# Design review: a minibinder against the thioesterase YigI

The binder covered an exposed β-strand edge of the bacterial medium/long-chain acyl-CoA thioesterase YigI, along with neighboring helices and loops. The 63-residue starting design paired its first strand with that edge and laid its first helix alongside.

Target sequence: MSETQRHVQPRIASSFKRQRIMDTLGAELVEADAGVVSIRLPFNRSHSQQDGYVHAGIISTIADSACGYAALTLLPESKEVLSIEFKINLLAPAKGEAFVARAEVVRQGRTISVCRAEVDARDGGTETLIATMTATIFAVDKKG

Starting binder: DDYLEELKEQIRASRAFVMDRFARLAEKTPGPVTVHVRNYLEPDPKDPGRIRLTGPSATFTVN

All structures were computed, so every effect on binding is a prediction rather than a measurement. Each mutant was made by swapping binder residues in the incumbent, the best design up to that point.

## Mutant 1: A23L

Binder Ala23, in the helix, rested against target His55 and Ala56. A23L was a predicted loss for binding and was dropped. Leucine kept only the Ala56 contact, and binder Met19 left target Ser60, suggesting that the extra bulk disturbed the seating of the helix.

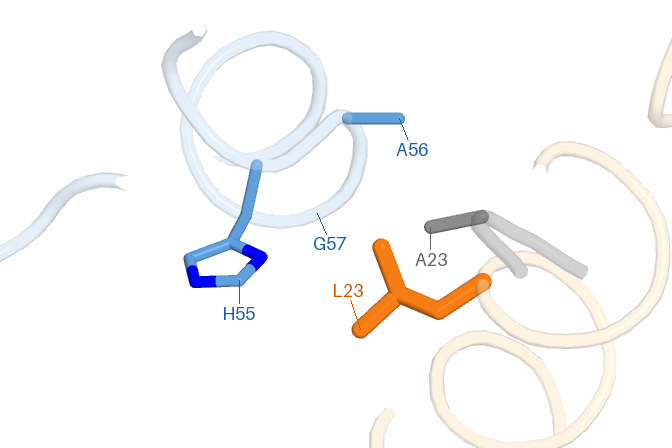
A23L beside target His55, Ala56 and Gly57, with the old side chain gray, the new one orange and target residues blue. Throughout, dashed lines are the polar contacts of just the one model drawn; the text follows the consensus of the predictions, so the two can differ.

## Mutant 2: V33T

Binder Val33, in the strand, met target Leu90 through both backbone hydrogen bonding and packing. Predicted affinity after V33T stood about level with that of the incumbent, which stayed. Threonine kept the backbone bond but lost the packing, perhaps offset by a new hydrogen bond from binder Glu27 to target Gln49.

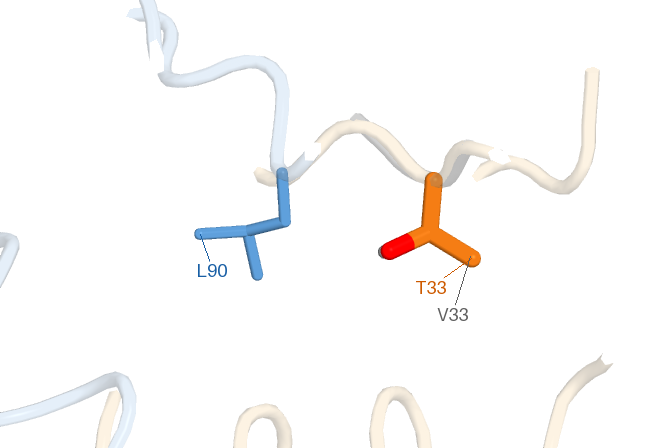
V33T beside target Leu90.

## Mutant 3: R15S

From the helix, binder Arg15 formed a salt bridge with target Asp64, hydrogen-bonded to Ser83 and touched Phe86. With R15S, predicted binding came out far stronger, and this mutant became the incumbent. Serine retained only Phe86, while binder Met19 reached target Ile88 and binder Arg12 bonded to target Gln19. Burying arginine's charge may have cost more than its polar contacts repaid.

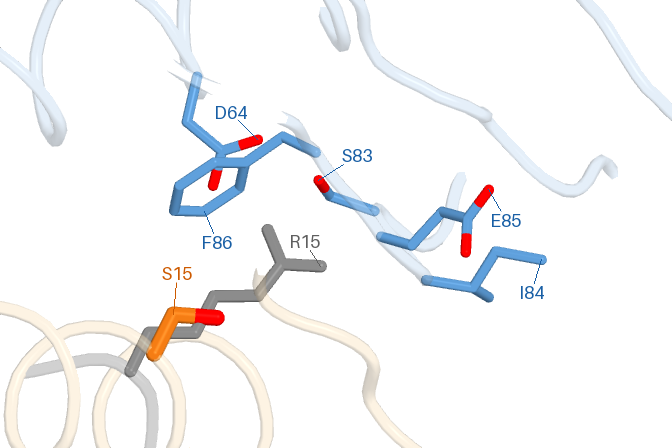
R15S with target Asp64 and Ser83 through Phe86.

## Mutant 4: V37N and N39I

Binder Val37 and Asn39 paired with the backbone of target Phe86 and Ile84, respectively, and packed against them. The binder carrying both swaps underperformed the incumbent in modelled binding and was set aside. The contacts persisted and did not explain the loss, though polar asparagine may have suited Phe86 poorly.

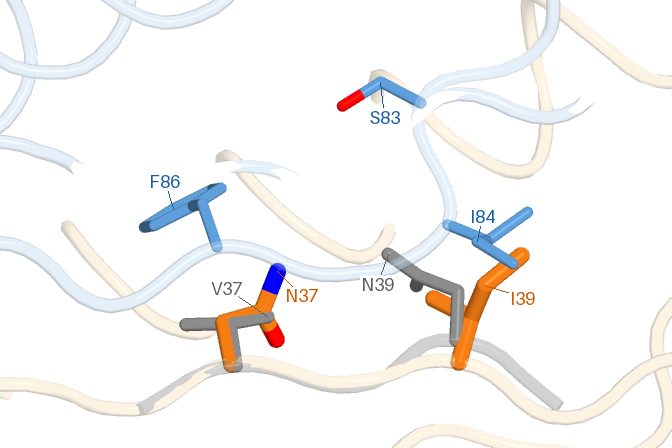
V37N and N39I with target Ser83, Ile84 and Phe86.

## Mutant 5: A23Y and V37F

Binder Ala23 now only grazed target Ala56, while binder Val37 lay against target Phe86. Had these swaps been adopted, the target would have been held far more weakly, by prediction. Both rings touched those same partners, but the Met19 and Arg12 contacts gained with R15S disappeared. Crowding by either ring was plausible.

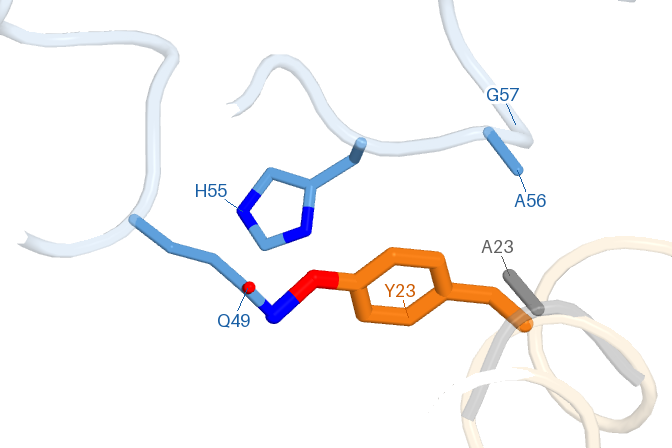
A23Y with target Gln49, His55, Ala56 and Gly57.

## Mutant 6: A13V and T34S

Binder Ala13, in the helix, had no steady target contact; Thr34, in the strand, touched target Lys87 and hydrogen-bonded to Asn89. The pair was a predicted gain for binding and was carried forward. Ser34 kept only the Asn89 bond, Val13 found no partner, and binder Arg12 traded target Gln19 for packing against Ile21. Neither swap could be credited separately.

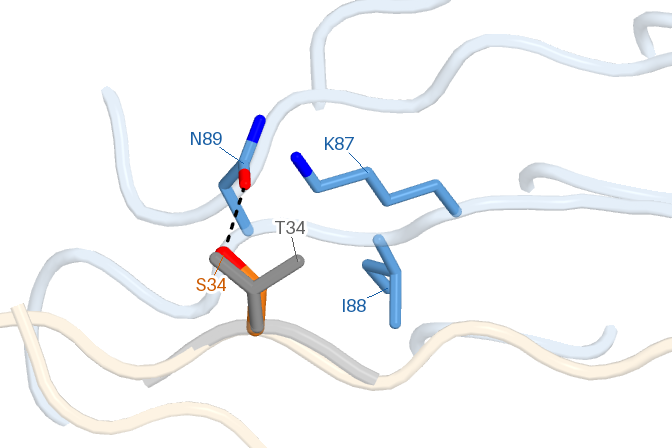
T34S with target Lys87, Ile88 and Asn89.

## Mutant 7: E27S

Binder Glu27, late in the helix, brushed target Gln49. Computed affinity after E27S stood below the incumbent's, so glutamate stayed. Serine made no steady contact and was perhaps too short to reach that target loop.

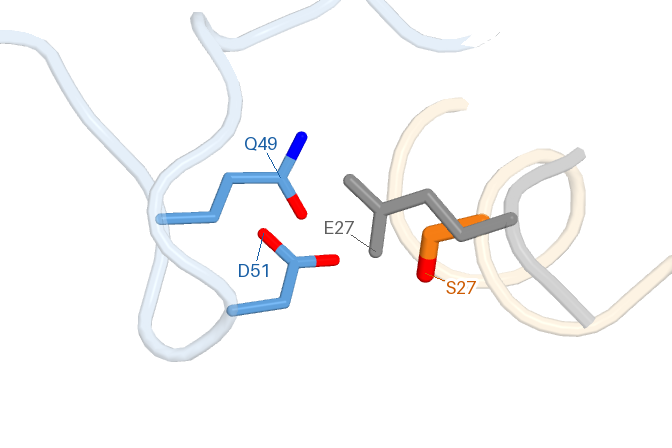
E27S with target Gln49 and Asp51.

## Mutant 8: S15Y, N39L, G49Y and P56M

Binder Ser15 touched target Phe86, and binder Asn39 paired with target Ile84. The binder's loop residue Gly49 and second-strand Pro56 had no steady target partners. With all four swaps, predicted binding came out stronger, making this the incumbent.

Tyr15 packed against target Asp64, Ser83 and Phe86 and hydrogen-bonded to the Ser83 side chain and the Ser83 and Glu85 backbone. Leu39 preserved the pairing, Tyr49 and Met56 remained unengaged, and binder Arg38 lost its salt bridge to target Glu85. Tyrosine may have filled arginine's former site without burying a charge, but its effect was not isolated.

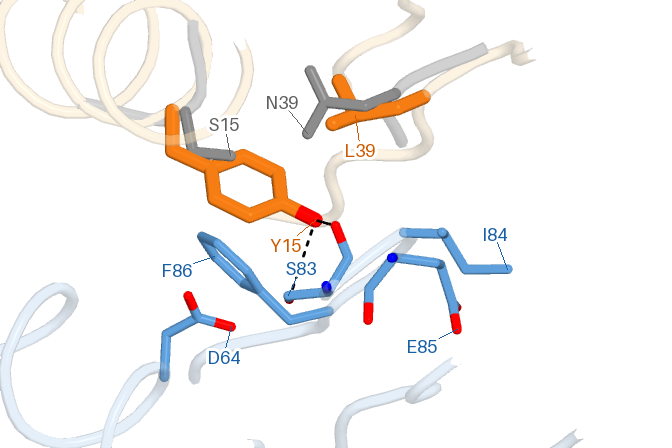
S15Y and N39L with target Asp64 and Ser83 through Phe86.

## Mutant 9: L7W

Binder Leu7, early in the helix, sat against target Leu82. The binder carrying L7W fell far short of the incumbent in predicted binding and was discarded. Tryptophan only skimmed Leu82, probably because its broad ring could not fit where leucine had.

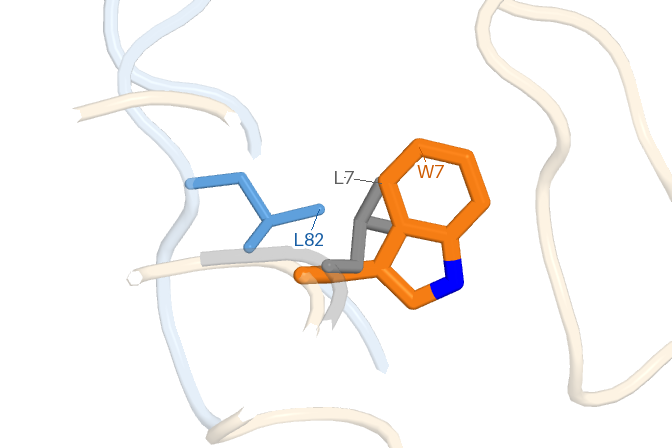
L7W beside target Leu82.

## Mutant 10: L4K

Near the start of the helix, binder Leu4 nestled among target Glu80, Val140 and Lys142. Had L4K been adopted, the expected hold on the target would have been far weaker. The binder took a different pose, with no steady contact from Lys4. A positive charge likely suited neither nonpolar Val140 nor like-charged Lys142.

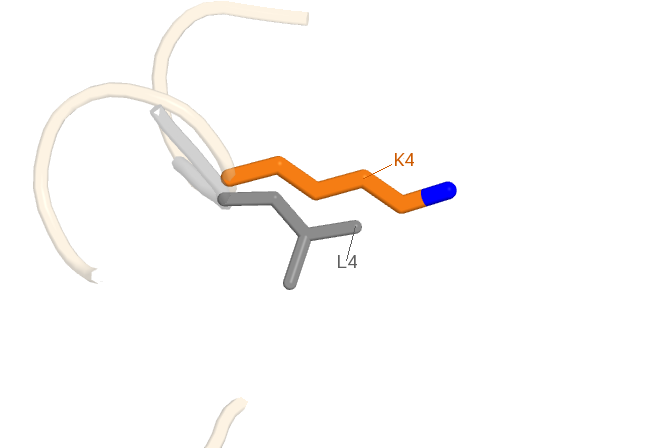
L4K with the old binder laid onto the new pose and no target residue near enough to draw.

## Mutant 11: D1S and L39P

The binder's terminal Asp1 formed a salt bridge with target Lys143, and its Leu39 paired with target Ile84. These swaps were a predicted loss for binding and were dropped. Ser1 lost the bridge and merely grazed target Lys142. Pro39 still touched Ile84 but lost the backbone bond, consistent with proline's lack of an amide hydrogen. Either loss could have mattered.

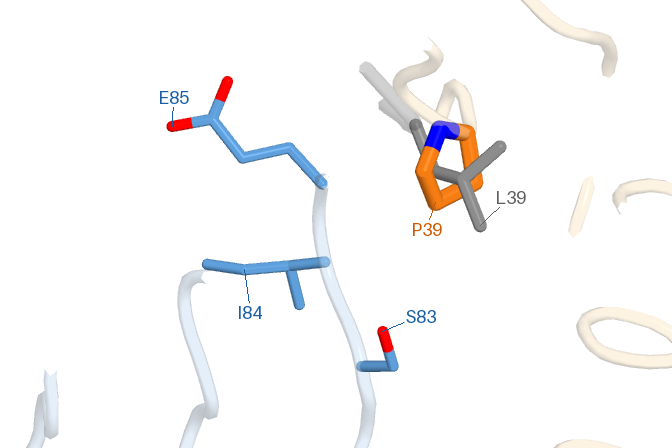
L39P with target Ser83, Ile84 and Glu85.

## Mutant 12: L4V, K8R, I11L and R38A

In the binder helix, Leu4 touched target Glu80, Val140 and Lys142, while Lys8 and Ile11 met target Leu82, with Lys8 also bridging to Glu80. Binder Arg38 lay against target Glu85. Predicted affinity after these swaps stood far below that of the incumbent, which remained. Most partners were retained, but Val4 lost Lys142 and Arg8 traded Leu82 for the backbone of target Val81. Binder Tyr15 also lost target Asp64 and one Ser83 bond, suggesting a shifted helix.

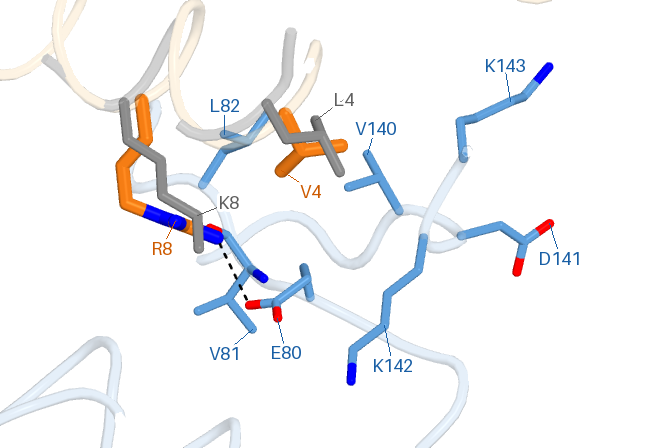
L4V and K8R with target Glu80 through Leu82 and Val140 through Lys143.

## Mutant 13: I11H

Binder Ile11 made a nonpolar contact with target Leu82. With I11H, modelled binding came out far weaker, so isoleucine stayed. Histidine kept Leu82 and bonded to the backbone of target Ser83, while binder Tyr15 lost every Ser83 contact. The two side chains apparently competed for one partner.

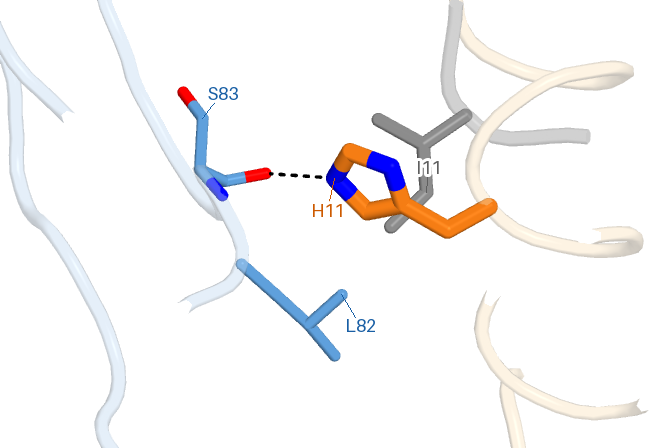
I11H with target Leu82 and Ser83.

## Mutant 14: L7F, A23M, E27R and L41R

Binder Leu7 and the strand's Leu41 covered target Leu82 and Ile84, respectively. Binder Ala23 grazed target His55 and Ala56, and binder Glu27 hydrogen-bonded to target Gln49. This mutant greatly underperformed the incumbent in predicted binding and was discarded. The pose changed and none of the new residues held a steady contact, leaving no single swap identifiable as the cause.

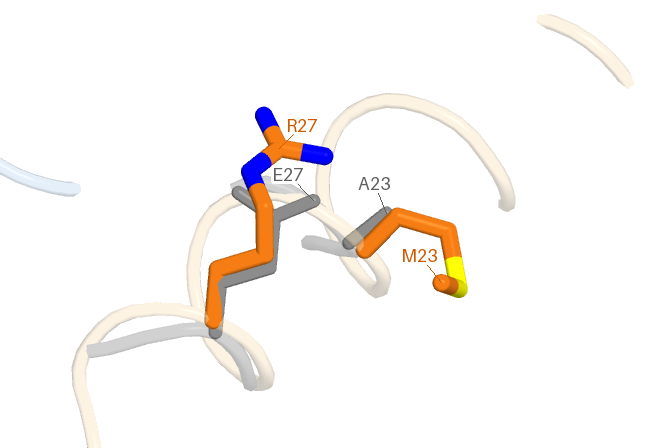
E27R and A23M with the old binder laid onto the new pose and no target residue near enough to draw.

## Mutant 15: Y3Q and R12S

In the binder helix, Tyr3 had no steady target contact and Arg12 leaned on target Ile21. Adopting both swaps would have loosened the predicted hold on the target, so the incumbent stayed. Neither new residue engaged the target, and binder Leu4 lost target Lys142. Reduced packing was a plausible cause.

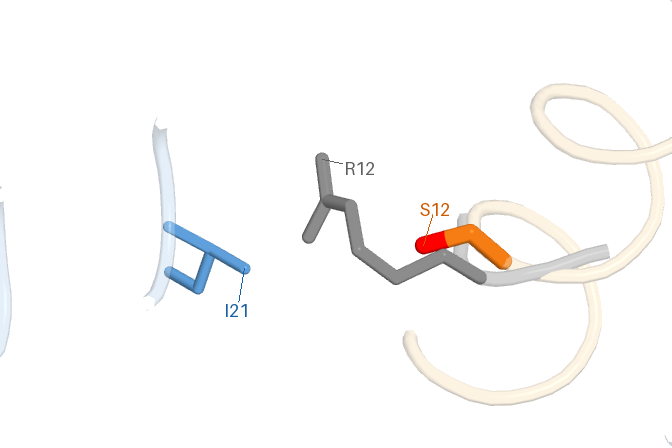
R12S beside target Ile21.

## Mutant 16: I11L, S34T, H36E and L39A

Binder Ile11, Ser34 and Leu39 met target Leu82, Asn89 and Ile84, respectively. In the strand, binder His36 hydrogen-bonded to target Glu85 and touched Lys87. The set was a predicted loss for binding and was dropped. Leu11, Thr34 and Ala39 kept those partners, but Glu36 put a negative charge beside Glu85. Repulsion may have contributed, as may binder Tyr15's loss of target Asp64 and one Ser83 bond.

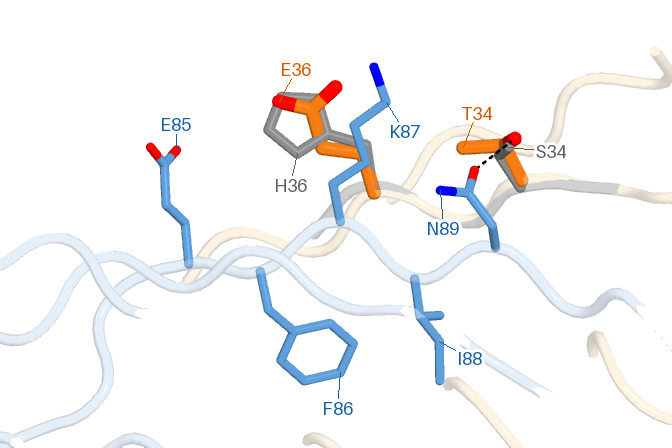
H36E and S34T with target Glu85 through Asn89.

## Mutant 17: L4Y and A23L

Binder Leu4 lay among target Glu80, Val140 and Lys142, while binder Ala23 lightly touched target His55 and Ala56. Computed affinity after both swaps stood far below the incumbent's, and neither was kept. Tyr4 added hydrogen bonds to target Glu80 and Val81, and Leu23 reached target Gly57 and Leu90. However, binder Lys8 lost its salt bridge and binder Tyr15 lost contacts, so the larger side chains probably displaced more useful interactions.

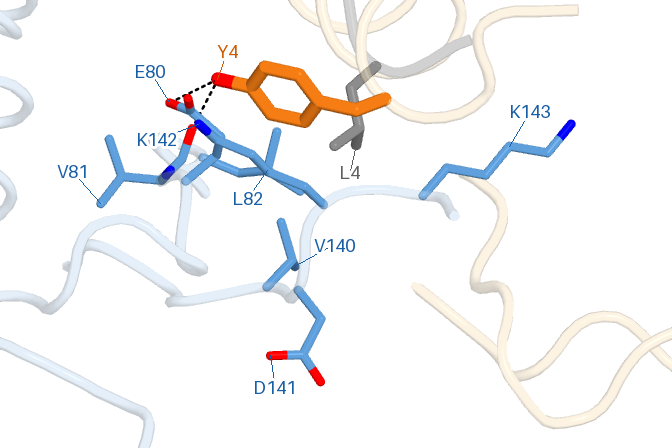
L4Y with target Glu80 through Leu82 and Val140 through Lys143.

## Mutant 18: S34T and H36E

Binder Ser34 and His36 hydrogen-bonded to target Asn89 and Glu85, respectively. With this pair, predicted binding came out weaker, and the incumbent stayed. Thr34 regained target Lys87, while Glu36 again sat near Glu85. These two swaps from mutant 16 thus sufficed for a loss, whether through charge repulsion, the reversal of T34S, or both.

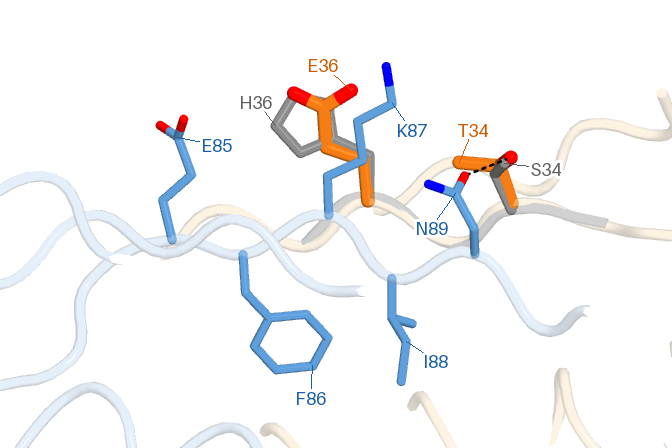
S34T and H36E along target Glu85 through Asn89.

## The overall best design

Mutant 8 was the best design, carrying A13V, R15Y (by way of serine), T34S, N39L, G49Y and P56M. Its predicted binding was far stronger than the starting design's, and its interface was modelled with confidence.

Final binder: DDYLEELKEQIRVSYAFVMDRFARLAEKTPGPVSVHVRLYLEPDPKDPYRIRLTGMSATFTVN

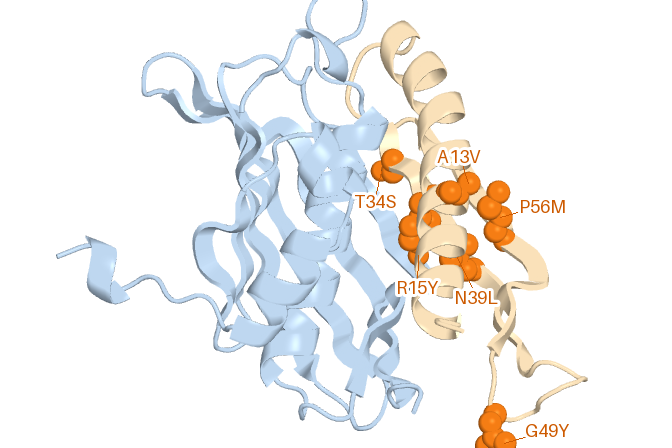
The final complex, with the target pale blue, the binder pale orange and side chains that differ from the start as orange spheres.

## What YigI wants from a binder

The predictions favored a binder strand whose backbone at positions 33, 35, 37 and 39 paired with target Leu90, Ile88, Phe86 and Ile84. On the helix, they favored aliphatic Leu4, Leu7 and Ile11 over target Val140 and Leu82, with binder Lys8 bridging to target Glu80. Binder position 15 did better uncharged, as serine or, alongside other swaps, tyrosine. The best design also kept a broadly packing Met19, a small Ala23 and a Glu27 long enough to reach target Gln49.

The predictions disfavored lysine at binder position 4, tryptophan at 7, histidine at 11 and bulk at 23. Less directly, combined swaps argued against proline in the pairing strand and an acid beside target Glu85. Overall, they favored preserving the fit of the helix over adding contacts that disturbed it.